# Designing a minibinder against a Leminorella toxin

The target is a toxin from Leminorella.

Target sequence: MYKLSHLAAIDFASIYEYTLTAFGAAQADDYTNALENILGSIVQSPFIGRAYPDIHQEIRRVDYRHHAIFYRIRKNDVFVLRILHQQMEPLIHFSAEE

Starting binder: DELSDEELRDMSYVDLIRLFQRKVRRILRRGGSSARSREIISRVIRDLPRIVDDNGEIDPEILRRIV

In silico complex, binder last:
Amino acid sequence: MYKLSHLAAIDFASIYEYTLTAFGAAQADDYTNALENILGSIVQSPFIGRAYPDIHQEIRRVDYRHHAIFYRIRKNDVFVLRILHQQMEPLIHFSAEE
Amino acid sequence: DELSDEELRDMSYVDLIRLFQRKVRRILRRGGSSARSREIISRVIRDLPRIVDDNGEIDPEILRRIV
Repeated sequence: MYKLSHLAAIDFASIYEYTLTAFGAAQADDYTNALENILGSIVQSPFIGRAYPDIHQEIRRVDYRHHAIFYRIRKNDVFVLRILHQQMEPLIHFSAEE
Repeated sequence: DELSDEELRDMSYVDLIRLFQRKVRRILRRGGSSARSREIISRVIRDLPRIVDDNGEIDPEILRRIV
């Protein structure tokens, strides 16, 4: 199973709202369903994400279309840390987690 | 009230996402793109992170209040 951090839940909600506003409900549903499917694939194969040691050795990254999913593997789940647009600087957005 | 407390507590992230998508679709069907509908939709969307705690657990009490 996977779980979203509070910040990842904010990221997900922001993606939905943006896509809804820009492209409408069908597109927003389709894109967020696809993101959820990618999260499910990560649960099945947690090591498919590449290591992203620039932030921390435990952090892995998977890209889907315009977004990067940052997660770590916990004992009993996959913990999604952020879902950031690919043009964002990850180090800046992770520093807010201090 | 379609869901019991235990069903809310056992709700997956897939179920939660589907619930929010259905709420938004319902608002659009009833009120279209009106300013009131957009305000309500924005609040529904922003409720999603409020139900997730720092450990990624879904709070069923907050979820019930939103549903």

All structures and binding outcomes here are computed predictions rather than laboratory measurements.

## Round 1: glutamine 21 to asparagine

Problem: The parent sequence, meaning the best design so far, is initially the starting binder. Its Gln21, in helix 2, packs against target Tyr16 and Asp29 and hydrogen-bonds to target Thr32 and Asn33. Is predicted binding gained or reduced with asparagine?

Solution: Greatly reduced, so the parent stays. No reliable pose emerges. Asparagine keeps the amide but is one carbon shorter, probably too short to reach these partners.

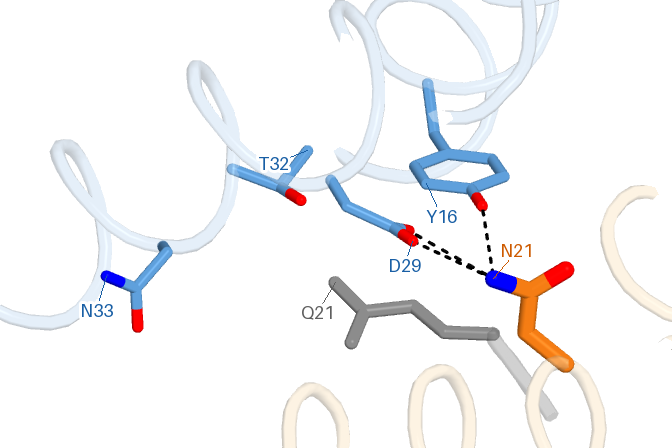
Glutamine 21 to asparagine near target Tyr16, Asp29, Thr32 and Asn33, with the old side chain gray, the new orange and the target blue. Only one of the repeated predictions is pictured each time, with dashes for its possible hydrogen bonds; a bond that most other predictions lack is treated as absent in the text.

## Round 2: arginine 18 to serine

Problem: Binder Arg18, in helix 2, only grazes target Asn33. Is the serine variant predicted to bind worse than the parent sequence?

Solution: No, it is about equivalent, and the parent stays. Ser18 makes no lasting contact, while binder Pro49 picks up target Ala13. Arginine apparently contributes little at this stage.

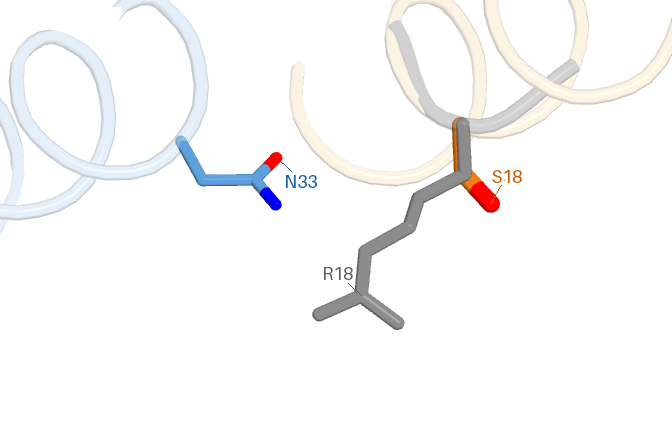
Arginine 18 to serine beside target Asn33.

## Round 3: isoleucine 41 to glutamate, isoleucine 45 to threonine, leucine 48 to isoleucine, asparagine 55 to serine

Problem: In binder helix 3, Ile41 brushes target Leu20, Ile45 packs against target Ala13, Tyr16 and Glu17, and Leu48 meets target Ala13. Binder loop residue Asn55 has a backbone hydrogen bond with target Arg74. What is the predicted verdict: help, hindrance or neither?

Solution: A large hindrance, and the set is discarded. The model cannot place the binder confidently. Polar groups at 41 and 45 may spoil a hydrophobic face, though no mutation is isolated.

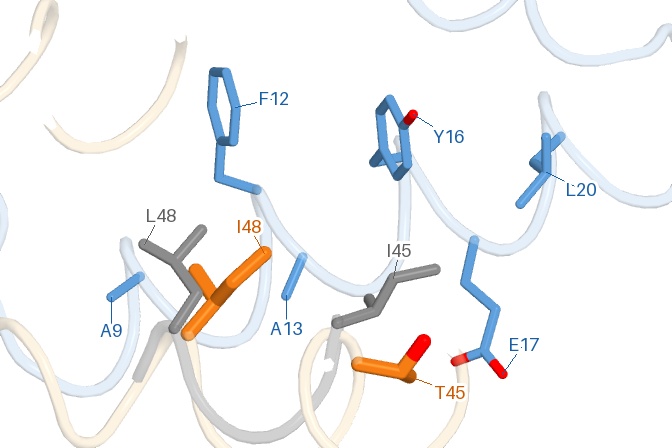
Leucine 48 to isoleucine and isoleucine 45 to threonine, overlaid on the parent's pose near target Ala13, Tyr16 and Glu17.

## Round 4: glutamine 21 to asparagine, leucine 48 to tryptophan, proline 49 to tyrosine, aspartate 54 to tyrosine

Problem: Binder Gln21 and Leu48 sit as before. Pro49, in helix 3, packs against target Ala9 and Ile10, with a backbone hydrogen bond to target His6. Asp54, in the binder's loop, skims target His6 and Phe79. Is predicted binding preserved, improved or reduced?

Solution: Sharply reduced, with no trustworthy pose, so the parent stays. Asn21 alone does as much, so we cannot judge the three aromatics.

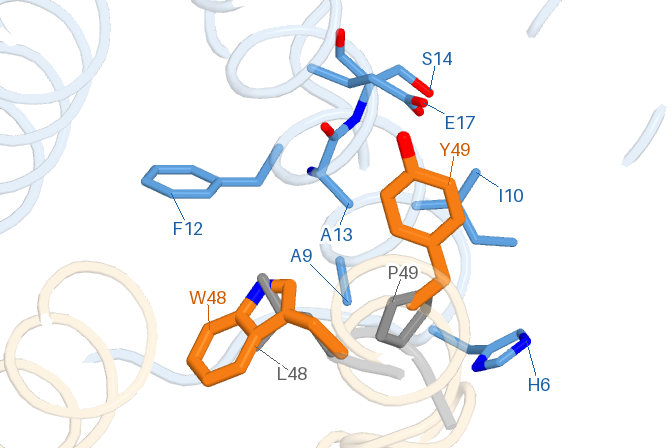
Proline 49 to tyrosine and leucine 48 to tryptophan, overlaid on the parent's pose near target His6, Ala9, Ile10 and Ala13.

## Round 5: glutamine 21 to threonine

Problem: Binder Gln21 spans target Tyr16, Asp29, Thr32 and Asn33. Would one anticipate lower predicted affinity with threonine?

Solution: Yes, the predicted affinity is far lower, and glutamine stays. Again the pose is uncertain. Both shorter polar replacements fare badly, suggesting that reach matters.

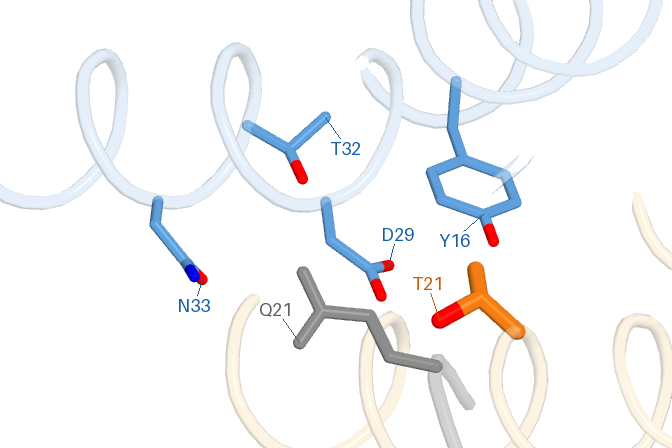
Glutamine 21 to threonine near target Tyr16, Asp29, Thr32 and Asn33.

## Round 6: aspartate 54 to threonine, glutamate 57 to lysine

Problem: In the binder's loop, Asp54 lightly touches target His6 and Phe79, while Glu57 packs against target Lys3 and forms a salt bridge with it. Is modelled binding gained or reduced?

Solution: Much reduced, with no dependable pose, and neither mutation is kept. Lys57 may repel target Lys3, although Thr54 could contribute too.

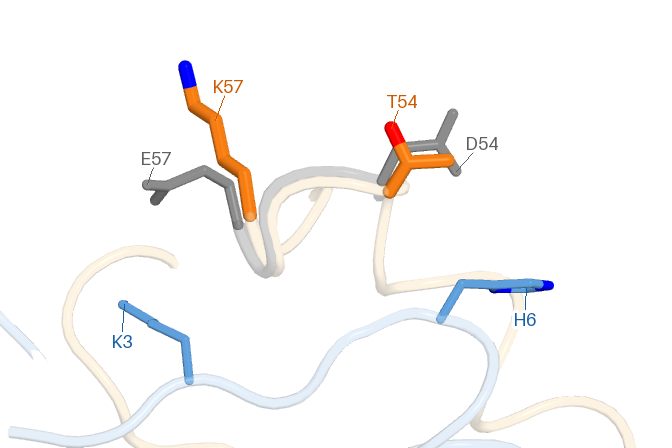
Aspartate 54 to threonine and glutamate 57 to lysine near target Lys3 and His6.

## Round 7: glycine 56 to leucine

Problem: Binder loop residue Gly56 grazes target Lys3, Leu4 and Phe79. Is this variant predicted to bind worse than the parent sequence?

Solution: Yes, it is worse, so glycine stays. Leu56 finds no steady partner. Despite new contacts along helix 2, binder Tyr13 and Asn55 lose their hydrogen bonds, and Glu57 stops packing against target Lys3. The loop may need glycine's flexibility.

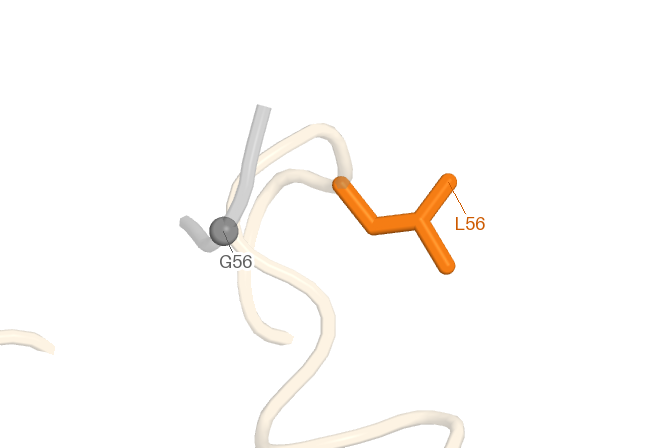
Glycine 56 to leucine, with the old binder overlaid on the new pose and no target residue near enough to draw.

## Round 8: arginine 25 to glycine, isoleucine 41 to methionine, valine 52 to isoleucine

Problem: Binder Arg25, in helix 2, packs against target Ala25 and salt-bridges target Asp29. Binder Ile41 brushes target Leu20. Val52, in the binder's loop, packs against target Ala9, with a backbone hydrogen bond to target His6. Are these mutations a predicted help, hindrance or neither?

Solution: A hindrance, and none is kept. Binder Met41 packs against target Tyr16 and Leu20, but Gly25 loses its contacts and Ile52 touches only lightly. The lost salt bridge and hydrogen bond plausibly outweigh the added packing.

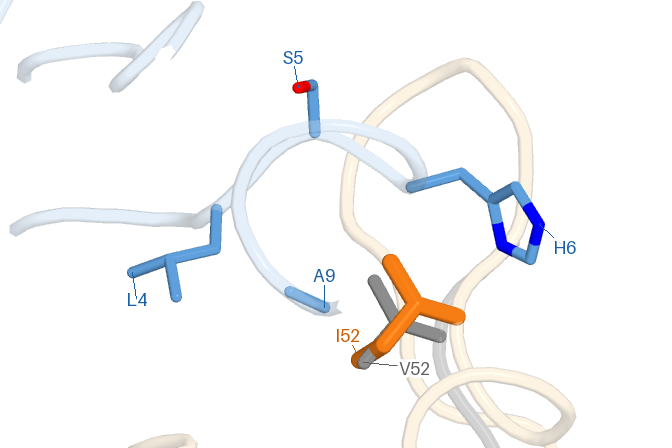
Valine 52 to isoleucine near target Leu4, Ser5, His6 and Ala9.

## Round 9: tyrosine 13 to phenylalanine

Problem: Binder Tyr13, in helix 2, packs against target Tyr2, Lys3 and Leu4 and hydrogen-bonds to that leucine's backbone. Is predicted binding preserved, improved or reduced?

Solution: Improved, and this becomes the parent sequence. Phe13 gives up the hydrogen bond and packs against target Tyr2, Leu4 and Phe12. Without the hydroxyl, the ring may suit this hydrophobic patch better.

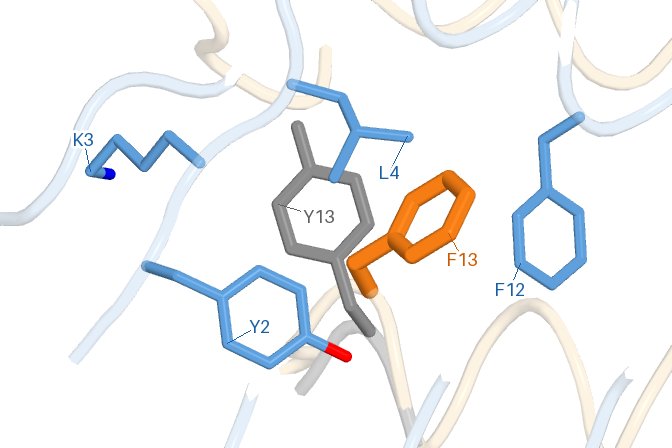
Tyrosine 13 to phenylalanine among target Tyr2, Lys3, Leu4 and Phe12.

## Round 10: isoleucine 17 to phenylalanine, arginine 46 to lysine, arginine 50 to histidine, aspartate 53 to serine

Problem: Binder Ile17, in helix 2, packs against target Phe12. In helix 3, Arg46 has no steady partner and Arg50 grazes target His6. Binder loop residue Asp53 skims target Leu4, Ser5 and His6. Would one anticipate a drop in modelled affinity?

Solution: Yes, the modelled affinity falls, so the parent stays. Binder Phe17 adds target Tyr16 and Thr32, and His50 packs against target His6. However, binder Phe13 loses target Tyr2, and Glu57 loses packing against target Lys3. The larger ring at 17 may disturb the fit, but it is not tested alone.

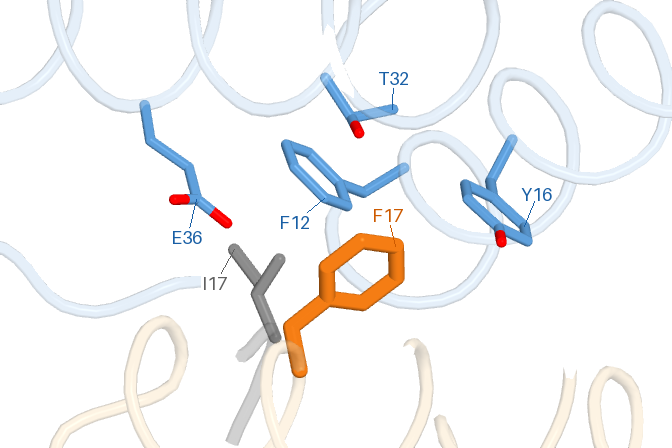
Isoleucine 17 to phenylalanine near target Phe12, Tyr16, Thr32 and Glu36.

## Round 11: valine 14 to proline, isoleucine 17 to valine

Problem: In binder helix 2, Val14 packs against target Tyr2 and Glu36, and Ile17 against target Phe12. Is computed binding gained or reduced?

Solution: Gained, and both mutations enter the parent sequence. Binder Pro14 retains target Tyr2, while Val17 meets target Phe12 and Glu36. Proline may steady the start of the helix, or the smaller valine may fit more closely.

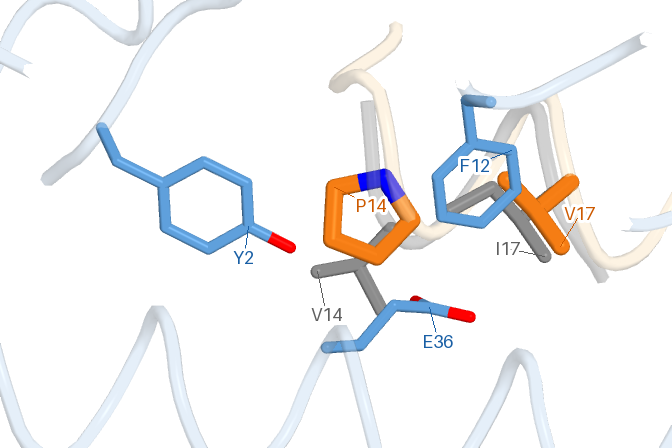
Isoleucine 17 to valine and valine 14 to proline near target Tyr2, Phe12 and Glu36.

## Round 12: glycine 31 to leucine, isoleucine 51 to valine, aspartate 53 to lysine, asparagine 55 to aspartate

Problem: Binder Gly31 (helix 2) and Ile51 (helix 3) have no regular target contact. Loop residues Asp53 and Asn55 make backbone hydrogen bonds with target His6 and Arg74, respectively. Is this variant predicted to bind worse than the parent sequence?

Solution: No, it is better, and all four carry forward. Binder Asp55 keeps its bond, Lys53 loses its own, and Leu31 and Val51 remain uninvolved. The contacts do not explain the gain, though aspartate's charge may complement target Arg74.

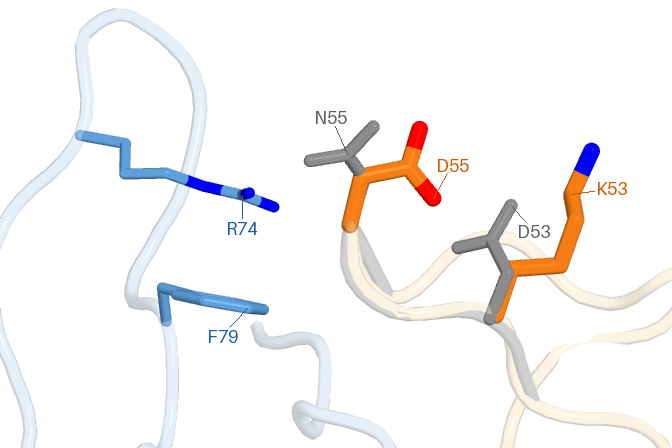
Asparagine 55 to aspartate and aspartate 53 to lysine, with target Arg74 and Phe79.

## Round 13: proline 14 to lysine, aspartate 54 to threonine, glycine 56 to methionine

Problem: Binder Pro14 rests against target Tyr2. Asp54 skims target Ser5, His6 and Phe79, and Gly56 skims target Lys3, Leu4 and Phe79. What is the predicted verdict: help, hindrance or neither?

Solution: A hindrance, so the parent stays. The pose shifts, with binder Lys14 against target Glu36 and Thr54 against target Leu4 and Ser5. Binder Arg18 loses a salt bridge to target Glu36, and Pro49 its hydrogen bond to target His6. Replacing Gly56 may again strain the loop.

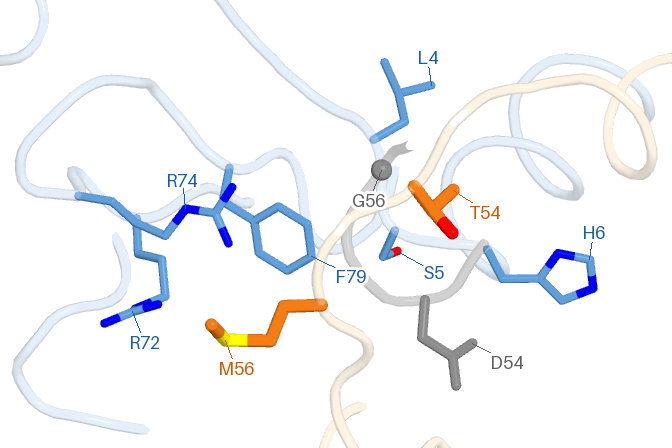
Aspartate 54 to threonine and glycine 56 to methionine near target Leu4, Ser5 and Phe79, with the old binder overlaid on the new pose.

## Round 14: valine 17 to isoleucine, proline 49 to glutamate

Problem: Binder Val17 contacts target Phe12 and Glu36. Binder Pro49 covers target Ala9, Ile10 and Ala13, with its backbone bond to target His6. Is predicted binding preserved, improved or reduced?

Solution: Greatly reduced, and both are dropped. Binder Ile17 loses target Glu36, Glu49 loses target Ala9, and Asp55 loses its bond to target Arg74. A charge probably suits proline's hydrophobic patch poorly, though isoleucine may share responsibility.

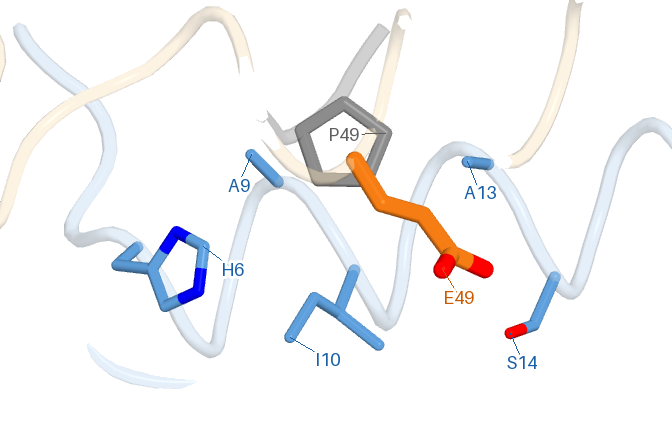
Proline 49 to glutamate near target His6, Ala9, Ile10 and Ala13.

## Round 15: glutamate 2 to asparagine, leucine 8 to isoleucine, leucine 48 to methionine

Problem: Binder Glu2 (opening loop) and Leu8 (helix 1) lack steady target contacts, while Leu48 now just brushes target Ala9. Would one anticipate lower predicted affinity?

Solution: No, better binding is predicted, giving a new parent sequence. Binder Met48 packs against target Ala13, and Arg46 gains a salt bridge with target Glu17. Flexible methionine may seat helix 3 better, although Asn2 and Ile8 could act indirectly.

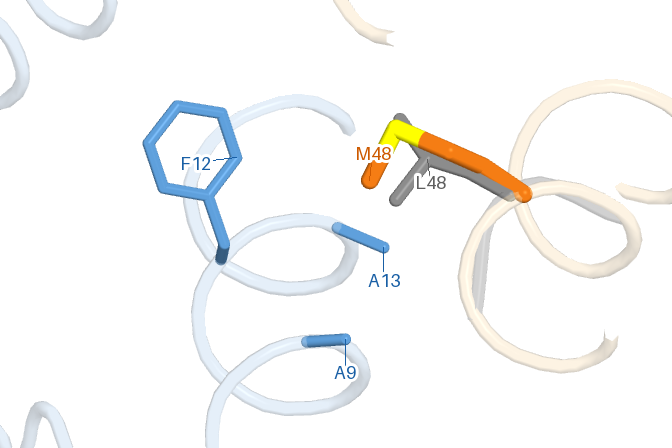
Leucine 48 to methionine near target Ala9, Phe12 and Ala13.

## Round 16: phenylalanine 13 to tyrosine, proline 14 to phenylalanine, arginine 46 to glutamate, glutamate 57 to arginine

Problem: Binder Phe13 packs against target Leu4 and Phe12, and Pro14 grazes target Tyr2 and Glu36. Binder Arg46 and Glu57 salt-bridge target Glu17 and Lys3, respectively. Is predicted binding gained or reduced?

Solution: Heavily reduced, so the parent stays. Binder Phe14 packs broadly, reaching target Leu35 and Leu39, and Tyr13 adds target Ala9, but both salt bridges vanish. The reversed charges probably cost more than the packing returns.

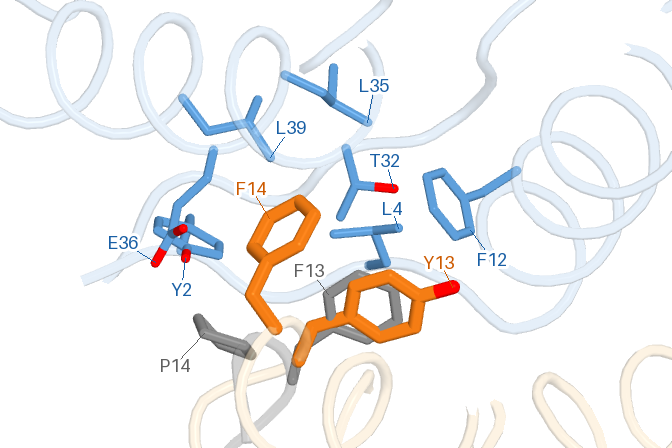
Proline 14 to phenylalanine and phenylalanine 13 to tyrosine near target Tyr2, Leu4, Phe12, Leu35 and Leu39.

## Round 17: leucine 28 to tryptophan, methionine 48 to glutamate, aspartate 54 to arginine, glutamate 57 to leucine

Problem: Binder Leu28, in helix 2, brushes target Leu20 and Ala25. Met48 packs against target Ala13, Asp54 skims target Ser5, His6 and Phe79, and Glu57 pairs with target Lys3. Is this variant predicted to bind worse than the parent sequence?

Solution: Yes, it is worse, and is set aside. Binder Trp28 packs against target Leu20, Gly24 and Ala25, and Arg54 still touches lightly. Glu48 only grazes target Ala13, and Leu57 cannot form the salt bridge. Those two losses may dominate.

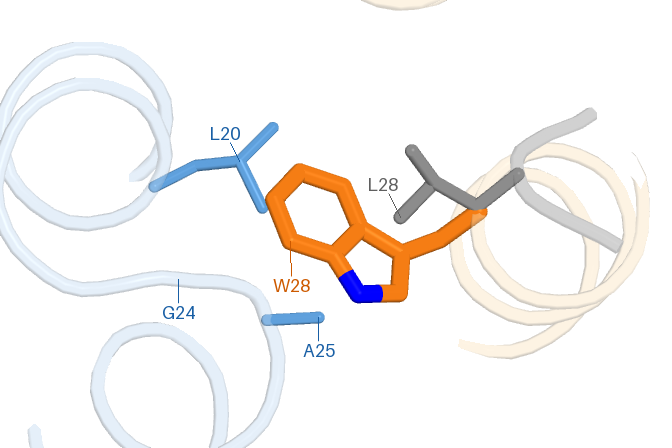
Leucine 28 to tryptophan near target Leu20, Gly24 and Ala25.

## Round 18: arginine 18 to valine, arginine 25 to leucine

Problem: Binder Arg18 now hydrogen-bonds to target Asn33 and salt-bridges target Glu36. Binder Arg25 packs against target Ala25 and pairs with target Asp29. Is the predicted effect a help, a hindrance or neither?

Solution: A large hindrance, and the parent stays. No convincing pose emerges. Neither hydrophobic replacement can pair with the target's acidic side chains, which likely explains the loss.

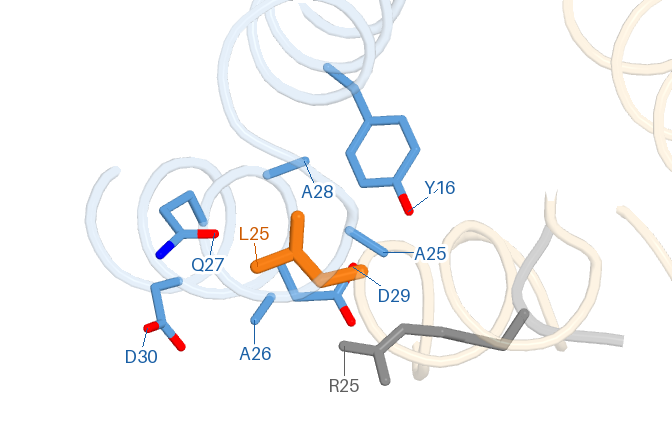
Arginine 25 to leucine, overlaid on the parent's pose near target Ala25 and Asp29.

## The final design

The best design combines the mutations of rounds 9, 11, 12 and 15. It is predicted to bind far better than the starting binder, with a confidently modelled interface.

Final binder: DNLSDEEIRDMSFPDLVRLFQRKVRRILRRLGSSARSREIISRVIRDMPRVVKDDGEIDPEILRRIV

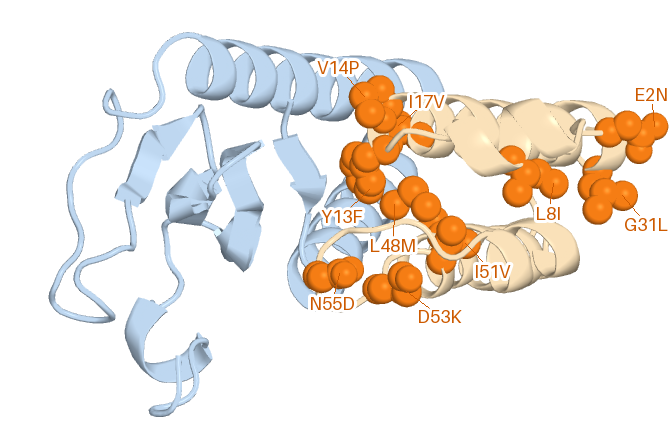
The final complex, with the target pale blue, the binder pale orange and side chains that differ from the start as orange spheres.

## What this target wants from a binder

On binder helix 2, the predictions favor Gln21, long enough to hydrogen-bond to target Thr32 and Asn33. They also favor Phe13 against target Leu4 and Phe12, and compact Val17 together with Pro14. On helix 3, nonpolar Ile45, Met48 and Pro49 cover the surface around target Ala13, while Ser42 hydrogen-bonds to target Glu17.

Complementary charges surround this packing: binder Arg18, Arg25 and Arg46 meet target Glu36, Asp29 and Glu17, and binder Glu57 meets target Lys3. Backbone hydrogen bonds tie binder Pro49 and Val52 to target His6, and binder Asp55 to target Arg74.

The predictions argue against shortening Gln21 or putting bulk at Gly56. Less certainly, since those mutations come in groups, they disfavor acidic residues on helix 3's hydrophobic face and trading salt bridges for extra packing.